Researcher: The target is an Fe-S oxidoreductase from an unclassified Sulfuricurvum, possibly just one domain of it.

Target sequence: MQTVIPATATTPKITIDKSRNFFSFEGESFPEDVKAFFDPIMSPIESHLRSLNDSQVTFEFFLTYFNSASTKVFFNLFTLLEDVSEFNLINVDWKFHAEDDTAEEFGREFQEDLSNVNFNFVAI

Starting binder: SKLKISEEQYEEIYEFITERFKERLDIADELFKQKVLRVEKKFKDSDDEEEMLKALEKLLERHEARVERIVHKYEQDLEELEKLAQ

This is the structural model for those sequences.
């Protein structure tokens, strides 16, 4: 029971598997209208996460590029993950090409000041 | 003696390096803005001004260090471009 939103030239591939509490964002993100693209995706994810207790949730990110507008979306998502981590075990697999120091640094910057979200940095 | 790259190639690489630098600064600024807003929201109803100021100082120090690293990377990329131009 998973939904896959395929990648486009400007938007990532997004996998939503509520039954397994698994969510994935892969590729590049610079949509023309960030809000129009992300709102219908993020709103159901937020509703689902806020309904959980004593659950394990995994988010996987393999973002090779994203613009400033997309950064706000991802920041808000990580804030949500910190919020729900009070009642749940939240894991984030932050994947990046081994030579991409910039991508690794973004993951560590998102992790800053998150006390209860478990980041795993995976060089590929 | 002989150039390793053409003037057109030099300009294309220079523009690419400079655009990437500006984008990285834009992202750093956006994240800094969002983190400041998060601190302000956390302390909205609090009387603990000292703790809020410490949190903001920590954010500023991290941001300044990050901007410095971004600038340093840009300078390194430009130095490597100059080596190609020689």
């Amino acid at each position: 029971m998973q939904t896959v939103i395929p990648a486009t030239a400007t938007t990532p591939k997004i996998t939503i598997d509520k039954s397994r509490n698994f969510f994935s964002f892969e590729g590049e993100s610079f949509p023309e209208d960030v809000k129009a693209f992300f709102d219908p995706i993020m709103s159901p994810i937020e509703s689902h996460l806020r309904s959980l207790n004593d659950s394990q949730v995994t988010f996987e990110f393999f973002l090779t590029y994203f613009n400033s507008a997309s950064t706000k979306v991802f920041f808000n998502l990580f804030t949500l993950l910190e919020d729900v981590s009070e009642f749940n075990l939240i894991n984030v697999d932050w994947k990046f090409h081994a030579e991409d120091d910039t991508a690794e640094e973004f993951g560590r910057e998102f992790q800053e000041d998150l006390s209860n979200v478990n980041f795993n940095f995976v060089a590929i | 003696s002989k150039l390793k790259i053409s003037e057109e190639q030099y300009e294309e690489i220079y523009e690419f390096i400079t655009e990437r630098f500006k984008e990285r600064l834009d992202i750093a600024d956006e994240l800094f803005k969002q983190k400041v807003l998060r601190v302000e929201k956390k302390f909205k109803d609090s009387d603990d001004e000292e703790e809020m100021l410490k949190a903001l100082e920590k954010l500023l120090e991290r941001h300044e260090a990050r901007v410095e690293r971004i600038v340093h990377k840009y300078e390194q990329d430009l130095e490597e471009l100059e080596k190609l131009a020689q």

Modeller: All structures and binding outcomes here are computed, not measured.

Researcher: Binder Q34, in helix 1, rests against target K72 and F75. Is Q34L bad news for predicted binding?

Modeller: No, very good news, and it becomes the baseline. Leucine keeps the same neighbours, so the large gain probably comes from a hydrocarbon side chain suiting the phenyl ring and lysine's carbon stem better than an amide does.

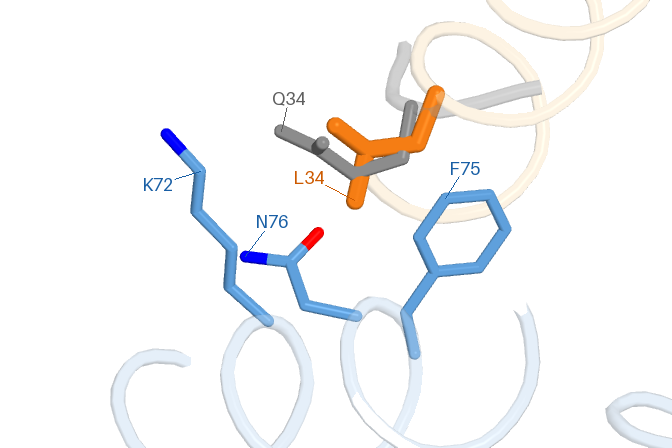
Q34L beside target K72, F75 and N76, with the old side chain gray, the new one orange and target residues blue. Throughout, dashed lines are the polar contacts of just the one model drawn; the description keeps to bonds found in a majority of the models.

Researcher: Binder R66, in helix 2, forms salt bridges with target E105, E109 and E112. Is R66L a predicted upgrade?

Modeller: No, more of a sidegrade, so the baseline stays. Leucine lies against target E105, F106 and E109, while binder K35 takes over from binder R24 in pairing with E109. Nonpolar contact may offset the lost charge pairs.

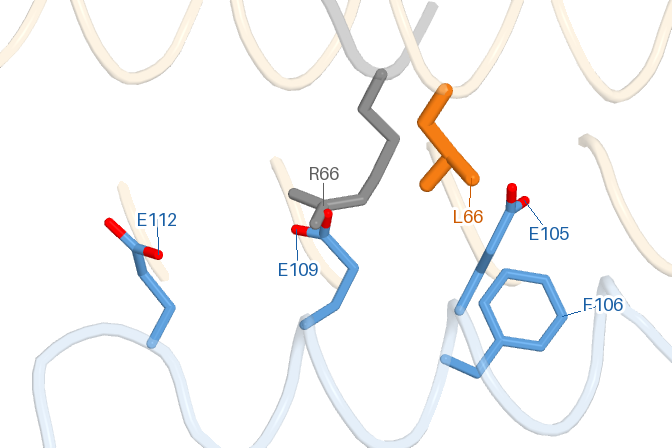
R66L with target E105, F106, E109 and E112.

Researcher: Binder R24, in helix 1, touches target F106 and pairs with E109. Evaluate R24P: better, worse or equivalent in the model?

Modeller: Worse, and it is dropped. Proline only grazes target T102 and F106. Lacking a backbone NH, it may also strain the helix.

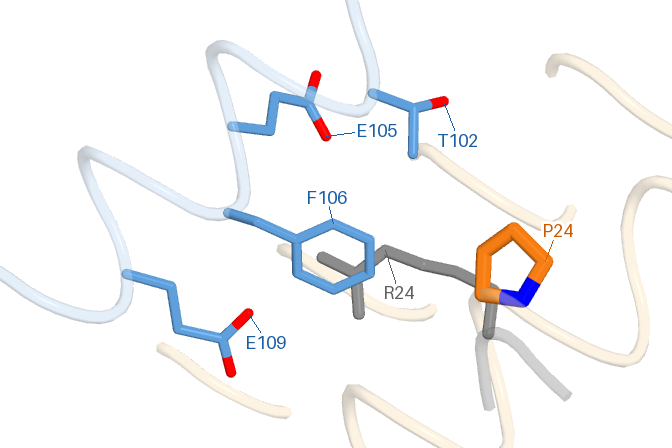
R24P with target T102, E105, F106 and E109.

Researcher: Binder S46 sits in a loop, without steady target contact. Does S46T push predicted affinity up or down?

Modeller: Neither direction, it seems, so serine stays. Threonine is likewise out of contact, which probably explains the indifference.

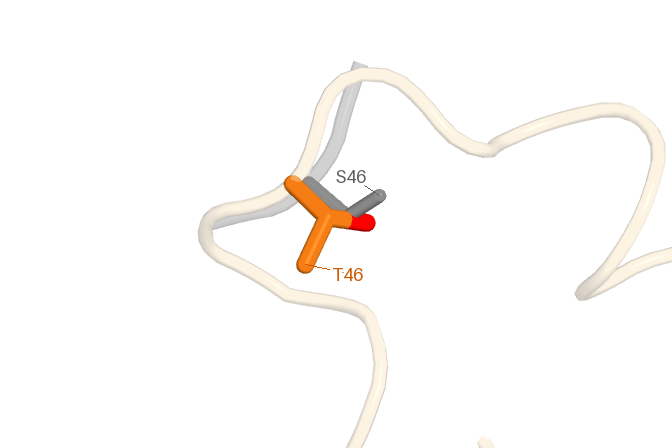
S46T, with no target residue near enough to draw.

Researcher: Binder K35, in helix 1, touches target F75, hydrogen-bonds to the E109 backbone and pairs with E112. Is K35I bad news for modelled binding?

Modeller: Yes, very bad news, and lysine stays. Isoleucine retains only target F75, and binder I27 loses target S68 and T71. This site seems to need lysine's reach, with a stem for the ring and a charged tip for the oxygens beyond.

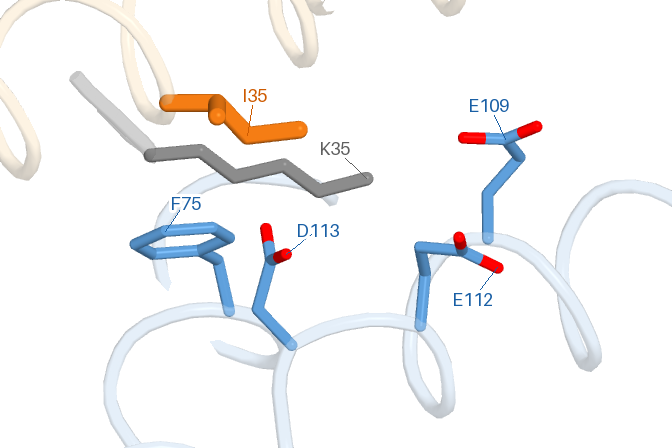
K35I with target F75, E109, E112 and D113.

Researcher: Back to binder R66 and its salt bridges to the target glutamates. Is R66M a predicted upgrade?

Modeller: No, a sidegrade, and it isn't kept. Methionine meets target F106 and E109, much as leucine does. Again, a sizeable nonpolar side chain appears able to replace the charge.

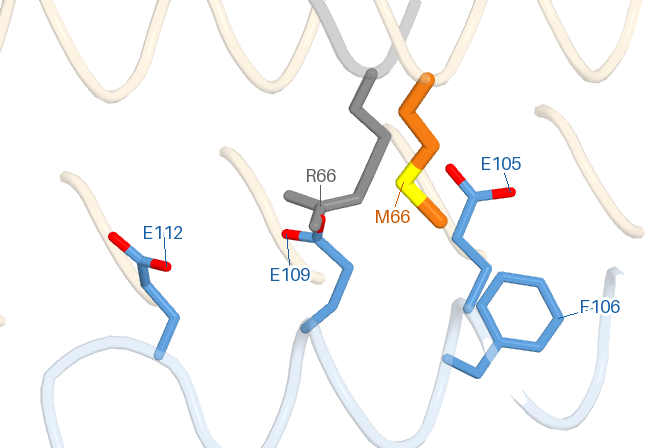
R66M with target E105, F106, E109 and E112.

Researcher: Binder R69, in helix 2, pairs with target E105. Evaluate the prediction for R69V: better, worse or equivalent?

Modeller: Equivalent, leaving the baseline unchanged. Valine has no steady target contact, so that salt bridge presumably adds little, as is common where water competes for the charges.

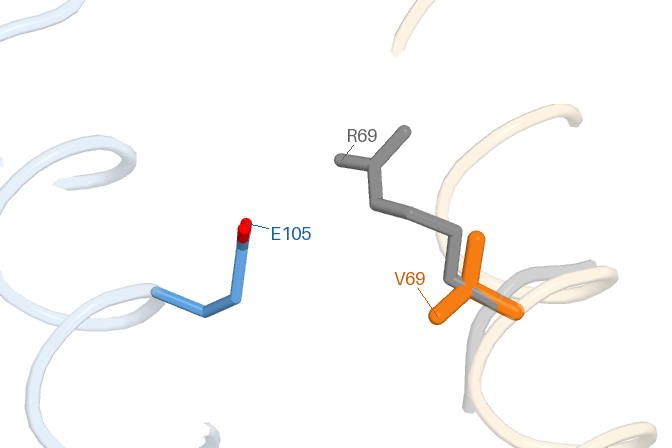
R69V with target E105.

Researcher: Binder R20, in helix 1, just brushes target Y65. Does R20K move expected affinity up or down?

Modeller: Neither, and arginine stays. Lysine preserves the charge but makes no steady contact. There was probably little to lose.

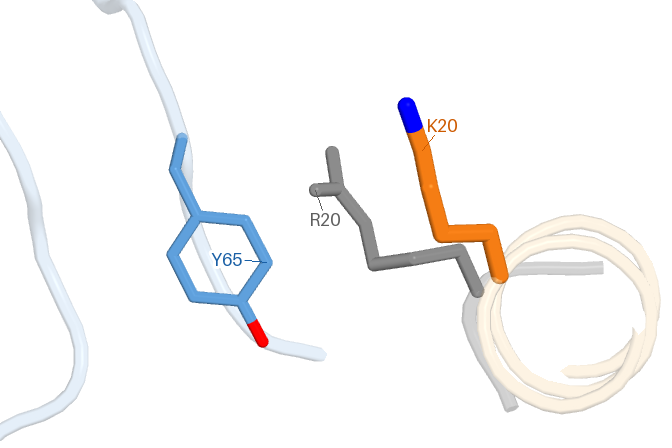
R20K with target Y65.

Researcher: This variant combines R38E, L59N and R69S. In binder helix 1, R38 touches target F75, hydrogen-bonds to T79 and pairs with D113. In helix 2, L59 grazes target D113 and R69 pairs with target E105. Bad news for predicted binding?

Modeller: Yes, bad news, so none is kept. Binder E38 holds only target F75, binder N59 has no steady contact, and binder S69 scarcely reaches target E105. A negative charge near target D113 is a plausible culprit, but no mutation is isolated.

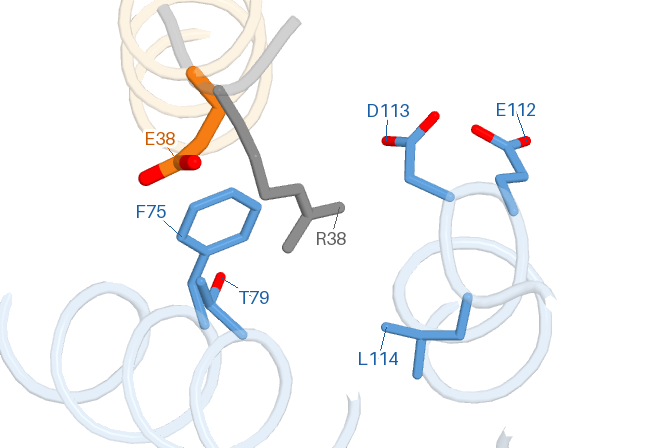
R38E with target F75, T79, E112, D113 and L114.

Researcher: Now R24N, E30M and R66L together. Binder R24 meets target F106 and E109, binder E30 in helix 1 hydrogen-bonds to target S68, and binder R66 pairs with the glutamates. A predicted upgrade?

Modeller: Yes, an upgrade, and all three join the baseline. Binder N24 keeps target F106, and binder M30 covers target S68 and T71. Binder L66 meets target F106 and E109, while binder K35 and R62 now pair with E109. More nonpolar coverage may help. R66L alone changes little, so the gain probably involves the other mutations or the combination.

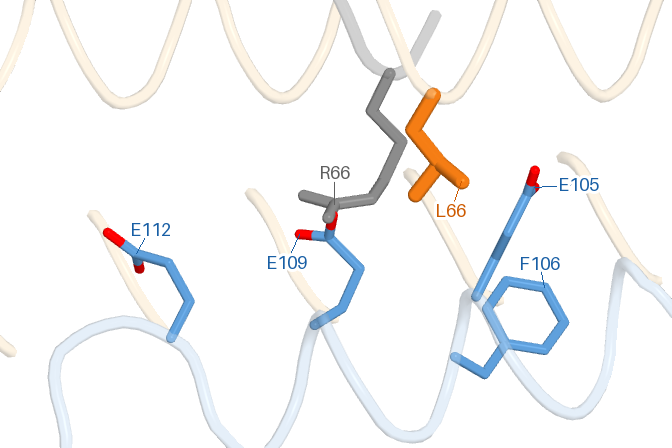
R66L with target E105, F106, E109 and E112.

Researcher: Binder D26, in helix 1, lightly touches target S68. Evaluate D26N: better, worse or equivalent as modelled?

Modeller: Equivalent, so aspartate stays. Asparagine is just as loosely in touch with target S68, suggesting that charge matters little at this fringe.

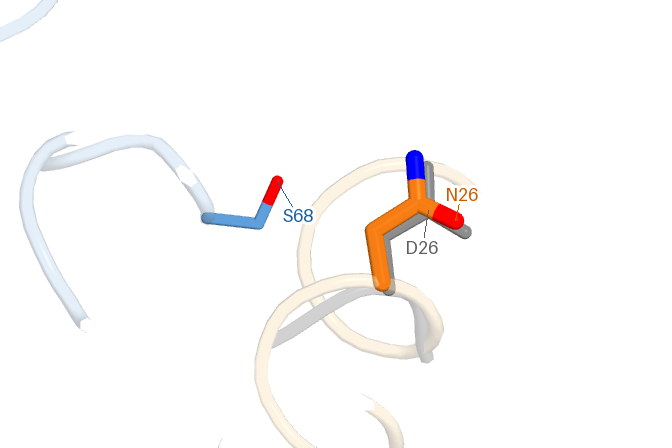
D26N with target S68.

Researcher: Binder E23, in helix 1, lies against target Y65 and N67 and hydrogen-bonds to the S68 backbone. Does E23P send predicted affinity up or down?

Modeller: Neither, and it isn't adopted. Proline keeps only target Y65, while binder R20 gains a hydrogen bond to the target's T64 backbone. That might compensate, though the contacts don't explain why proline is tolerated here and not at binder position 24.

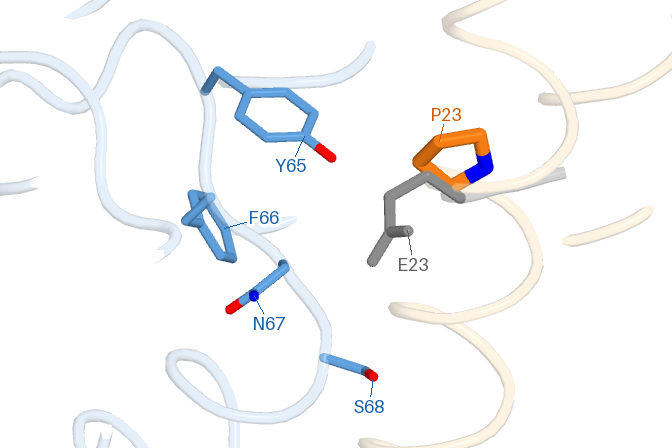
E23P with target Y65, F66, N67 and S68.

Researcher: Take the same E23, against that target loop. Is E23N bad news for predicted binding?

Modeller: No, good news, and it enters the baseline. Asparagine rests on target Y65 and hydrogen-bonds to both Y65 and the F66 backbone. Binder R20 again reaches target T64, but it does so with proline too, so the short amide's own bonds are the likelier advantage.

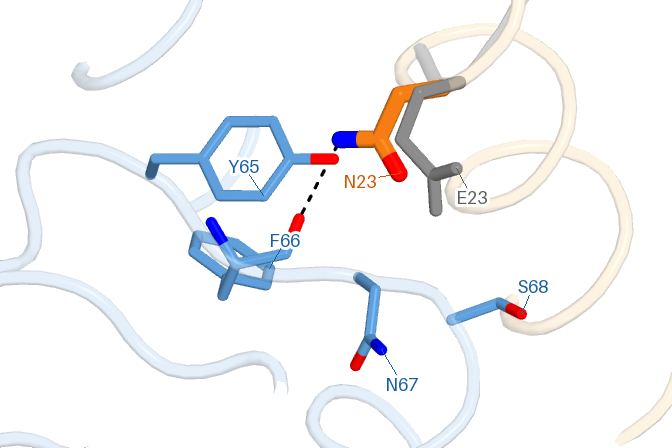
E23N with target Y65, F66, N67 and S68.

Researcher: Consider N23L, M30Q and L66N together. Binder N23 bonds to the target loop, binder M30 covers target S68 and T71, and binder L66 meets target F106 and E109. An upgrade in the model?

Modeller: No, a large downgrade, and the baseline holds. Binder L23 touches target Y65 and N67 without hydrogen bonds, and binder Q30 retains only target T71. Binder N66 hardly reaches target E109, and both it and binder I70 lose target F106. Polar and nonpolar groups seem to be misplaced, though the blame can't be divided.

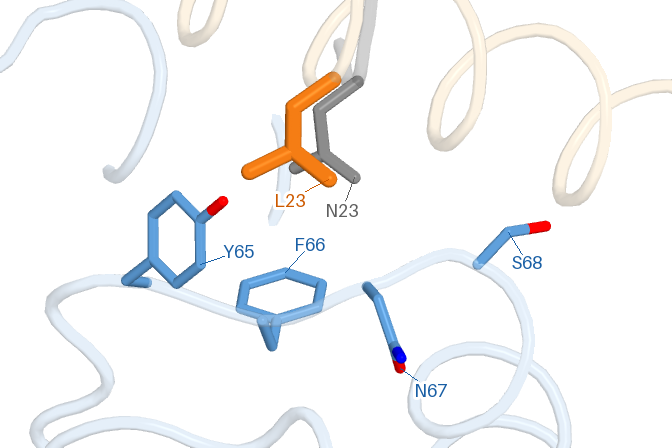
N23L with target Y65, F66, N67 and S68.

Researcher: Binder I27, in helix 1, contacts target F66 and F106. Evaluate I27N: is the predicted binder better, worse or equivalent?

Modeller: Equivalent, so isoleucine stays. Asparagine keeps both contacts and hydrogen-bonds to target T71 and the F66 and S68 backbone. Those bonds may only repay the cost of taking an amide out of water.

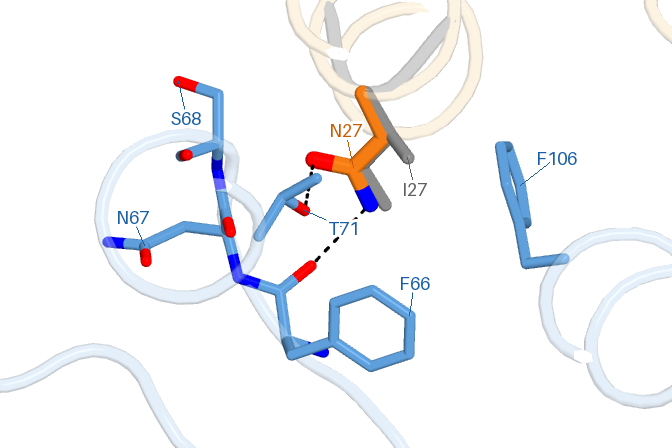
I27N with target F66, N67, S68, T71 and F106.

Researcher: And I27V, trimming that isoleucine beside the target phenylalanines: predicted affinity up or down?

Modeller: Neither direction, and it isn't kept. Valine still meets target F66 and F106 and adds N67 and T71. The site seems to accept various compact side chains.

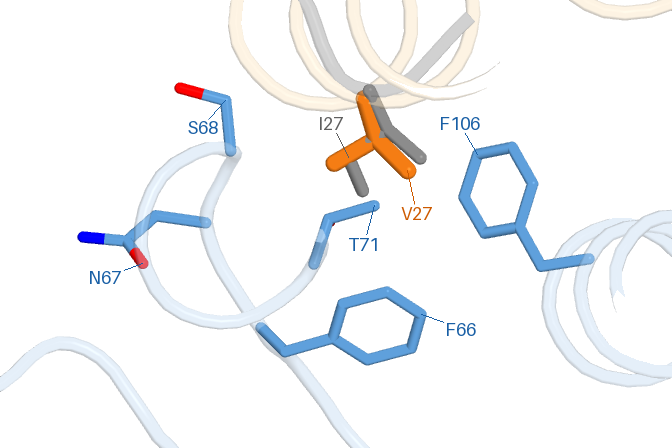
I27V with target F66, N67, S68, T71 and F106.

Researcher: Binder R38 touches target F75, hydrogen-bonds to T79 and pairs with D113. Is R38M bad news for expected binding?

Modeller: No, neither good nor bad, so arginine stays. Methionine lies against target F75 and D113, while binder K35 switches its salt bridge from target E112 to D113. With that possible compensation, positive charge at position 38 looks optional.

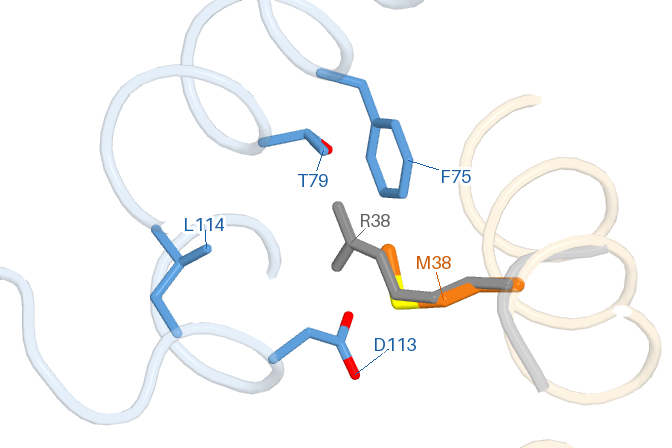
R38M with target F75, T79, D113 and L114.

Researcher: Which design is best overall?

Modeller: The baseline carrying E23N, R24N, E30M, Q34L and R66L. It is predicted to bind far better than the start, with a confidently modelled interface.

Final binder: SKLKISEEQYEEIYEFITERFKNNLDIADMLFKLKVLRVEKKFKDSDDEEEMLKALEKLLERHEALVERIVHKYEQDLEELEKLAQ

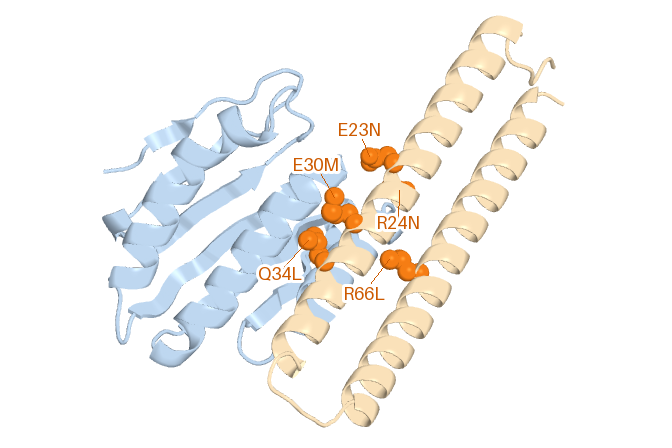
The final complex, with the target pale blue, the binder pale orange and side chains that differ from the start as orange spheres.

Researcher: What does this target want from a binder?

Modeller: The predictions favor a helix with nonpolar contacts in the middle and polar ones at either side. The clearest preferences are leucine at binder 34, against target K72 and F75, lysine at binder 35, reaching target E109 and E112, and asparagine at binder 23, bonding to the target's Y65 and F66.

Binder L31, never varied, sits against target T71, E109 and F110, beside a compact residue at binder 27. Binder N24, M30 and L66 are favored as a set. Binder 38 and 66 accept arginine or a sizeable nonpolar side chain, and the single mutations at binder 20, 26, 46 and 69 change little.

The predictions argue against isoleucine at binder 35 and proline at 24. Less certainly, since these appear only in combinations, they discourage an acid at binder 38, leucine at 23, and amides at 30 and 66.